Engineer: The target is a DUF4142 domain-containing protein from Cytophagales: MKTSTAGTLLLAACLLTACGNDAKDKAQEQNEARIDKQATAMSDDAKKEAKQVAGYMVDLFSMGLTEYELSKIALQKATNPEVRSYAQQAMNAHQQSEKSLRDAARQLNVTLPAGLSDDGEDRVSELQNTKAGTAFDIQYLKEMGTVNNKTIDLAKDLRDDAPTDQVRDIAKKILADDNTHKDRAKQLKNVLE

The starting design is a 63-residue minibinder: SDEQIRDAIKITITTIQVTATKRAIAELEATGGDKDLIRRLTLLLVFLAVRLGDRKREAERHQ

Co-folded model of the target and the binder:
């Protein structure tokens, strides 16, 4: 008899995980599976909180990749020199936070994404296809503001739930940098609009 | 082998970290200690358990 319910569920699970998973989702699925497999003596609440902390690190790293790629495009296509300076500063800050997150993730055995999320790819593609000019500069600053709003929230959550002082200090630095970048992007956008 | 010795050292260190973290939590609970510190150490213990499991799996691959 071919129609085993267990067999059908296995095929459906494989299809769901094989298609449509972006790099962010794949990394977090691995983190959650390892926590469930290796932390069996811990309460369900402790495992849930650890999965959330791993998720904050994954999401911060994923958004950081997006900000880096958007800023690379802006260095090449932005016509306003203050926008290019902003892009360079954003790239430098994310290189530092990326290194710090990789170090912390290695110590915590948290898997980080191997590449852009689908959302990150969509944002990068949309900006890449925008014609150079003031409208491009404004769109770049808007996208950076949107991403910084998300990373500020994630950094606050990671700070509050950090399992170590190392992770808490990383989150504090990201939060401070992202607030500065958000404020600068807003000032530049106001000038250009 | 040198690789197997390094594996054993990594597992021992992580086991010590697990044990020390468990003792710290128990002492804080027994003395009515800082609830936020207990929560953070409990989170750390989850990640240490993952690390211990990964190090044991890596050691099995080296046999």

What does the site look like?

Analyst: The binder's second helix lies across a nonpolar patch that includes target I35, M42, A46, A50, V53, L108 and P163. Target E49, D160 and D161 make one end acidic, while R34, K37, Q38 and N109 make the other basic and polar. All structures and outcomes here are computed, with no experiments behind them.

Engineer: Binder V50 touches target R34, I35 and Q38, while D54 forms a salt bridge with R34 and a hydrogen bond with N109. Is binding enhanced by V to I at position 50 with D to N at 54?

Analyst: No, predicted binding is essentially unaltered, so the start remains the running best. I50 additionally reaches target N109, and neutral N54 keeps the hydrogen bond but loses the salt bridge. The effects may offset each other.

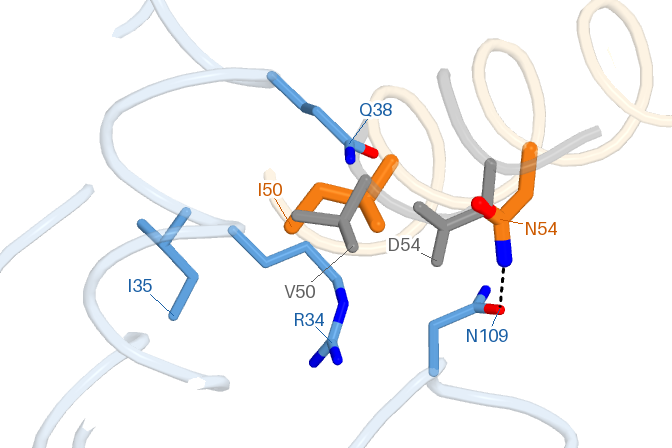
V to I at 50 and D to N at 54, with old side chains gray, new ones orange, and target R34, I35, Q38 and N109 blue. The close-ups each come from a single predicted structure, whose polar contacts are dashed; the discussion ignores those that don't recur across predictions.

Engineer: Binder L44 grazes target L108, P163 and T164, and F47 rests against A50, V53, L108, V110 and P163. Where does a variant with L to R at position 44, F to Y at 47 and V to A at 50 land?

Analyst: Far below the running best in the predictions, with no reliable placement of the binder. Adding polar groups near a nonpolar patch while shrinking a packing residue could explain it, but the mutations can't be separated.

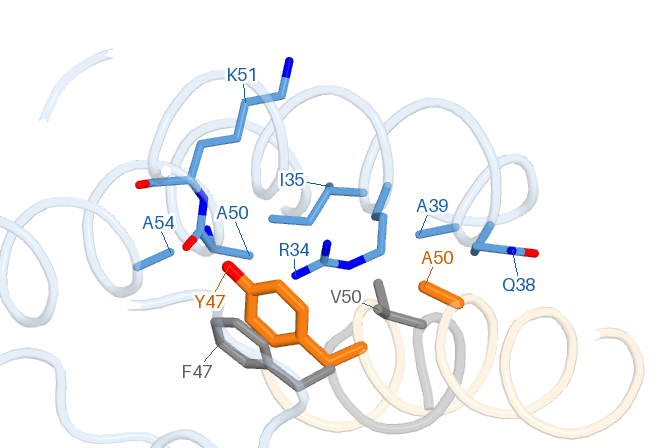
F to Y at 47 and V to A at 50, overlaid on the earlier pose near target R34, I35, Q38 and A50.

Engineer: Binder T42 only brushes target M42 and A46, as G53 does Q38. Does T to F at position 42, with L to Y at 44 and G to Y at 53, hurt binding?

Analyst: Yes, it hurts predicted binding. Y44 meets target T164 and Y53 meets Q38, but F42 hardly engages. Binder V46 loses target I35, and D54 loses its salt bridge, so the added bulk may shift the helix.

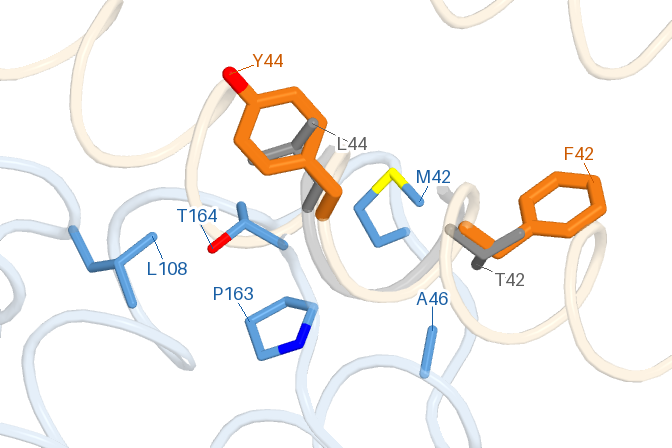
L to Y at 44 and T to F at 42, with target M42, A46, P163 and T164.

Engineer: Binder R40 hydrogen-bonds to the target backbone at D160 and A162, and A49 touches target A39. If we make R to W at position 40, A to M at 49 and V to W at 50, do we lose affinity?

Analyst: Yes, predicted affinity falls sharply, and no dependable bound arrangement emerges. Crowding or loss of the arginine's bonds may be responsible.

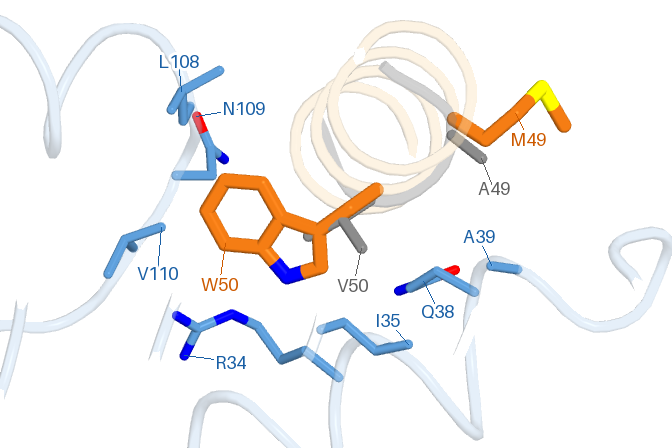
V to W at 50 and A to M at 49, overlaid on the earlier pose near target I35, Q38, A39 and N109.

Engineer: Does L to P at position 44, replacing that lightly engaged leucine alone, make the association less stable?

Analyst: Yes, the modelled association becomes far less stable. P44 just grazes target P163, and binder R39 loses its bonds to target D160 and D161. Proline lacks the backbone hydrogen a helix needs, so it probably distorts this stretch.

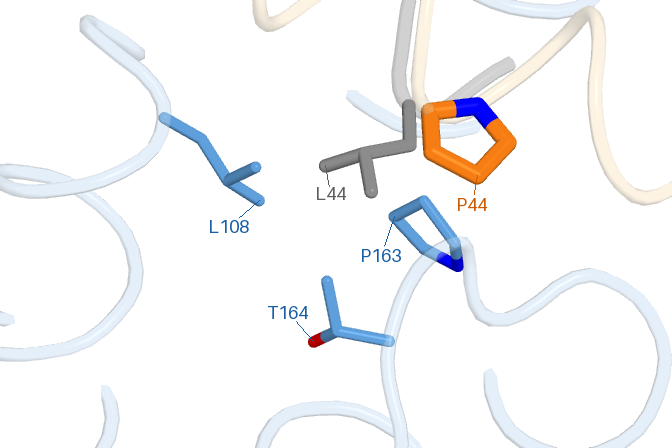
L to P at 44, with target L108, P163 and T164.

Engineer: Binder L43 sits against target E49 and A50. Is binding enhanced by L to I at position 43?

Analyst: Yes, predicted binding is enhanced, and this becomes the running best. I43 keeps both contacts and adds target V53 and P163, while binder R39 and R40 gain packing nearby. Branching closer to the backbone seems to fit this spot better.

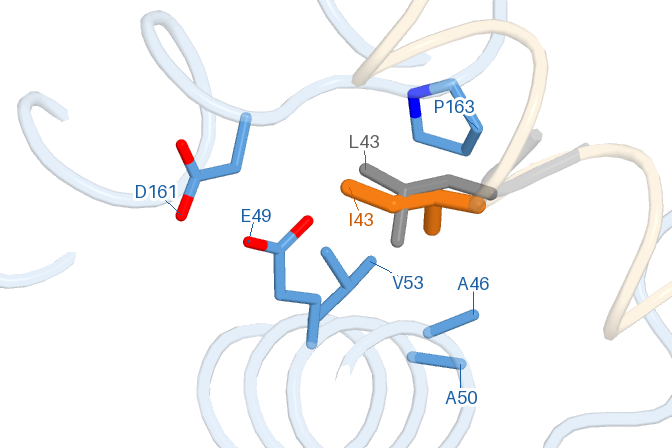
L to I at 43, with target E49, A50, V53 and P163.

Engineer: Binder R39 now pairs with target E49 and D161. V46 touches target I35, M42, A46 and A50, beside F47 on the nonpolar patch. Where does R to M at position 39, with V to K at 46 and F to Y at 47, land?

Analyst: Far below the running best, by prediction, and its position on the target is uncertain. Methionine can't form salt bridges, and lysine would bring charge into nonpolar surroundings. Both variants with Y47 fare badly, but neither isolates it.

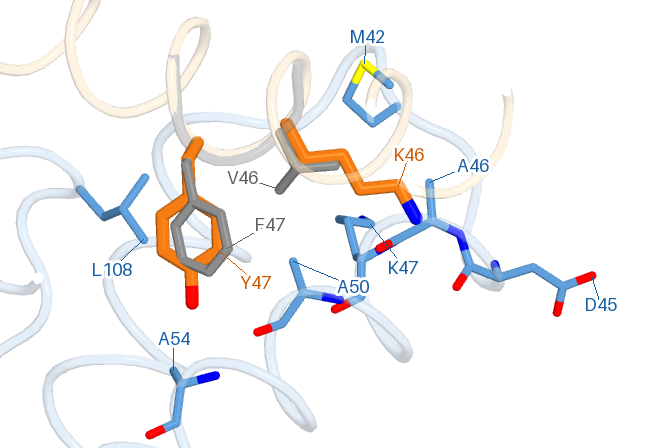
F to Y at 47 and V to K at 46, overlaid on the earlier pose near target M42, A46, A50 and L108.

Engineer: Binder R40 lies against target D161 and A162, near the like-charged R168, and V50 still touches R34, I35 and Q38. Does R to T at position 40 with V to L at 50 hurt binding?

Analyst: Yes, binding is predicted to suffer. T40 retains only target D161, L50 loses Q38, and binder V46 and A49 lose target I35 and A39, respectively. The lost packing apparently outweighs any relief from repulsion.

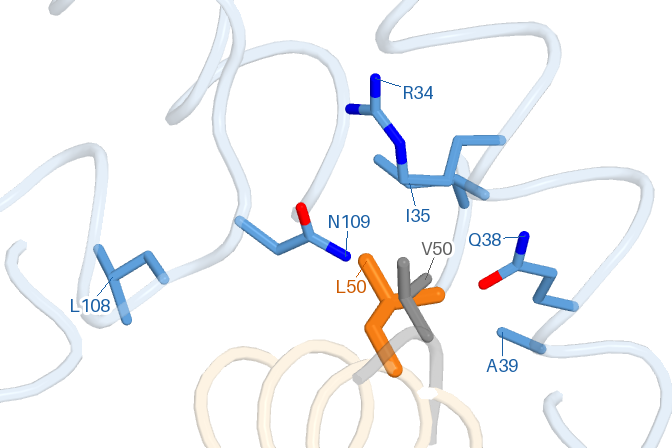
V to L at 50, with target R34, I35, Q38 and A39.

Engineer: Binder L45 leans on target M42. If we make L to Y at position 45, do we lose affinity?

Analyst: Yes, computed affinity falls. Y45 still touches target M42, but binder R39 loses its hydrogen bond to target D160. The contacts don't explain that distant effect.

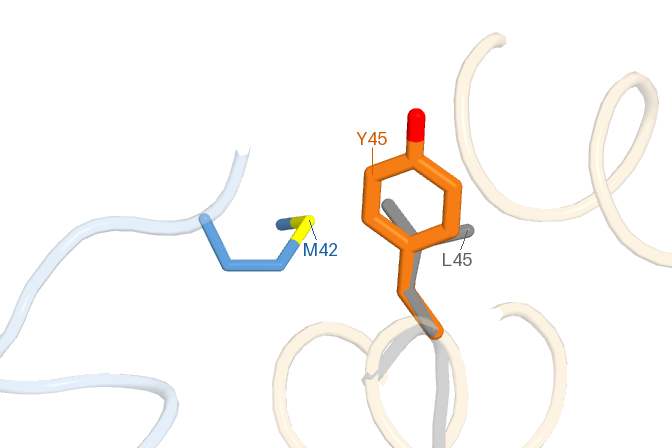
L to Y at 45, with target M42.

Engineer: Binder R51 touches target Q107 and hydrogen-bonds to its backbone. Does R to K at position 51, with V to T at 50 beside target R34, I35 and Q38, make the association less stable?

Analyst: No, the modelled association becomes more stable, and both mutations join I43 in the running best. T50 keeps valine's contacts, while K51 keeps the backbone bond and lies against target N109. Threonine offers valine's shape with a hydroxyl, which may suit this polar edge, though either mutation could be responsible.

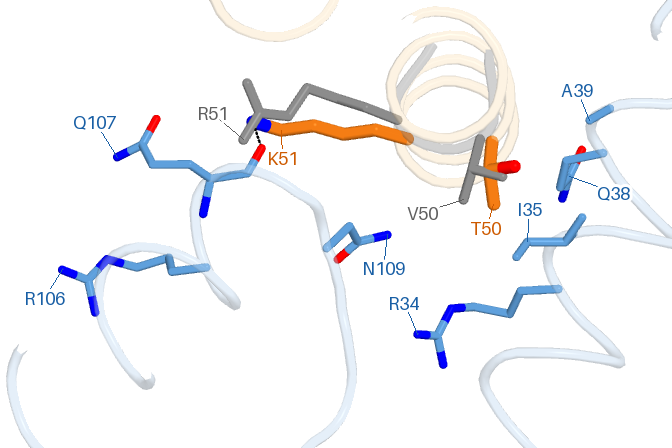
V to T at 50 and R to K at 51, with target R34, I35, Q38, Q107 and N109.

Engineer: Binder L44 now rests on target P163 and T164, with R40 and K51 placed as described. Is binding enhanced by R to Q at position 40, L to I at 44 and K to Q at 51?

Analyst: No, predicted binding is greatly diminished. I44 keeps leucine's contacts and Q51 adds a bond to the backbone of target L108. However, Q40 moves from target D161 and A162 to P163, and binder R39 loses its bond to D160. Removing positive charge near the acidic end may contribute.

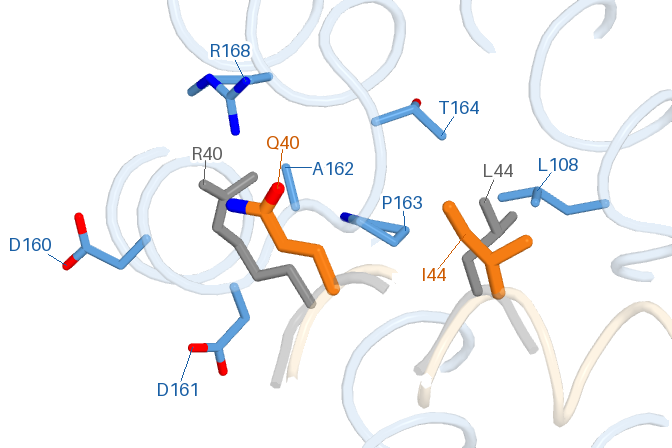
R to Q at 40 and L to I at 44, with target D160, D161, A162, P163 and T164.

Engineer: Binder F47 spans the nonpolar patch, A49 now only skims target Q38, and R57 sits against the like-charged K37. Where does F to L at position 47, with A to I at 49 and R to D at 57, land?

Analyst: Above the running best in the predictions, so all three carry forward. D57 forms a salt bridge with target K37 and a hydrogen bond with Q38. I49 reaches target A39 and M42, and T50 gains hydrogen bonds to N109. L47 keeps only target A50 and L108. Turning repulsion into attraction plausibly helps, but no variant tests that alone.

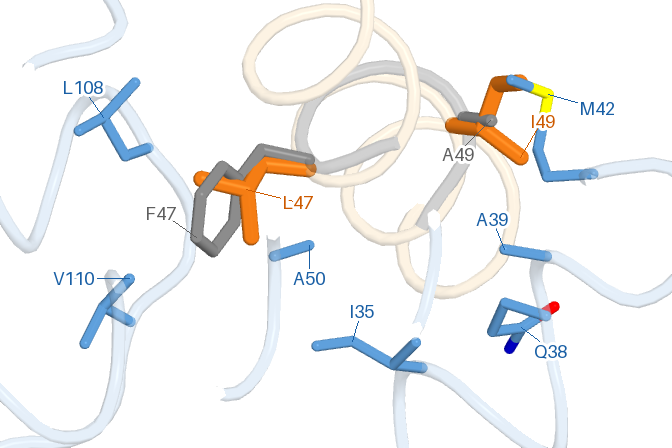
F to L at 47 and A to I at 49, with target A39, M42, A50 and L108.

Engineer: Binder V46 still nestles among target I35, M42, A46 and A50, and G53 scarcely reaches Q38. Does V to W at position 46 with G to Y at 53 hurt binding?

Analyst: Yes, it badly hurts predicted binding. W46 touches more of the target and bonds to the backbone of I35, and Y53 meets Q38. Yet binder T50 and D54 lose target Q38, and I49 loses A39. The large rings probably displace better-fitting neighbours.

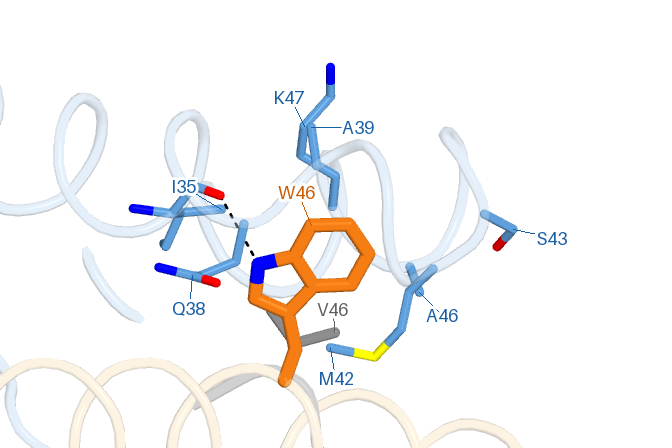
V to W at 46, with target I35, Q38, A39, M42 and A46.

Engineer: Binder R39 and R40 still engage the acidic end, and L45 touches target M42. If we make R to F at position 39, R to T at 40 and L to M at 45, do we lose affinity?

Analyst: Yes, affinity is expected to fall. F39 touches target E49 and D161 without salt bridges, T40 touches only A162, and M45 keeps M42. Lost charge pairing is a likely cause.

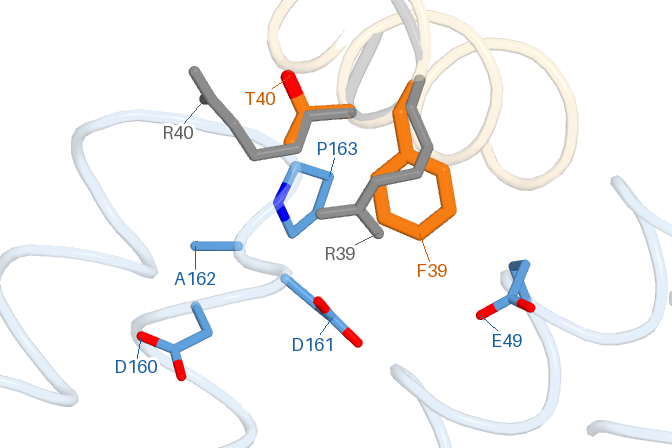
R to T at 40 and R to F at 39, with target E49, D160, D161 and A162.

Engineer: Binder L45 now shares target M42 with I49. Does L to Y at position 45 make the association less stable in this setting?

Analyst: No, predicted stability is about the same, and the running best stands. Y45 touches target M42 while I49 loses it. Binder R39 keeps its backbone bond this time, which may be why the same mutation is tolerated.

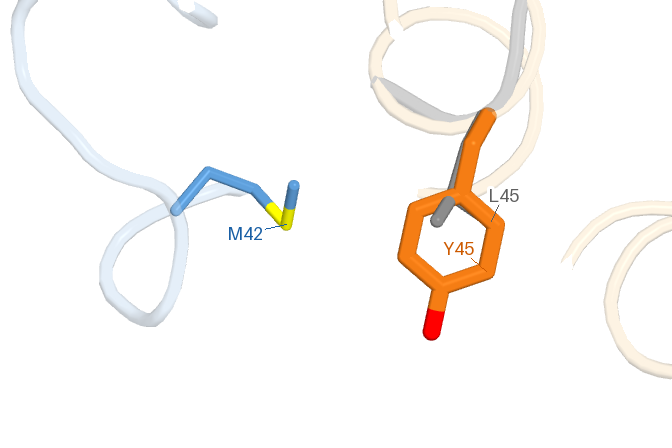
L to Y at 45, beside target M42.

Engineer: Which design is best overall?

Analyst: The one carrying I43, L47, I49, T50, K51 and D57. It has a confidently predicted interface and ranks far above the start: SDEQIRDAIKITITTIQVTATKRAIAELEATGGDKDLIRRLTILLVLLITKLGDRKDEAERHQ

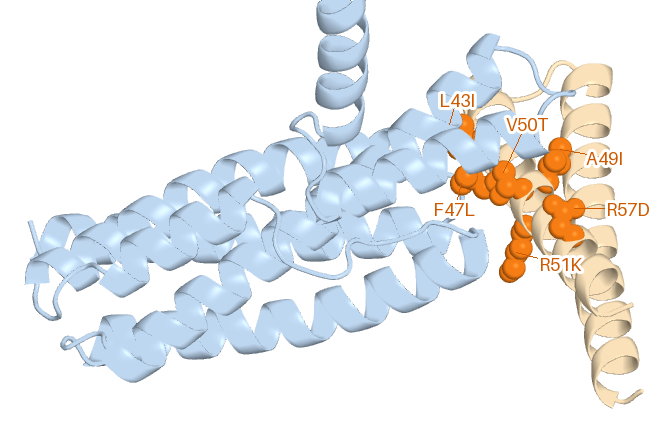
The final complex, with the target pale blue, the binder pale orange, and side chains that differ from the start as orange spheres.

Engineer: What does this target want from a binder?

Analyst: The predictions favor a helix with a nonpolar middle and ends that complement the target's charges. In the middle, that means isoleucine at binder position 43, the one gain traced to a single mutation, alongside the aliphatic L44, L45, V46, L47 and I49.

At the acidic end, they favor keeping binder R39 and R40, with R39 pairing with target E49 and D161. At the basic end, they favor binder D54 and D57 opposite target R34 and K37. Nearby, a compact T50 bonds to target N109, and K51 to the backbone of Q107.

They argue against proline within the helix and, on the evidence of combined mutations, against removing those arginines, putting charge at 44 or 46, or placing large rings at 46, 50 or 53. A side chain that touches more of the target can still give a poorer predicted interface when its neighbours lose their contacts.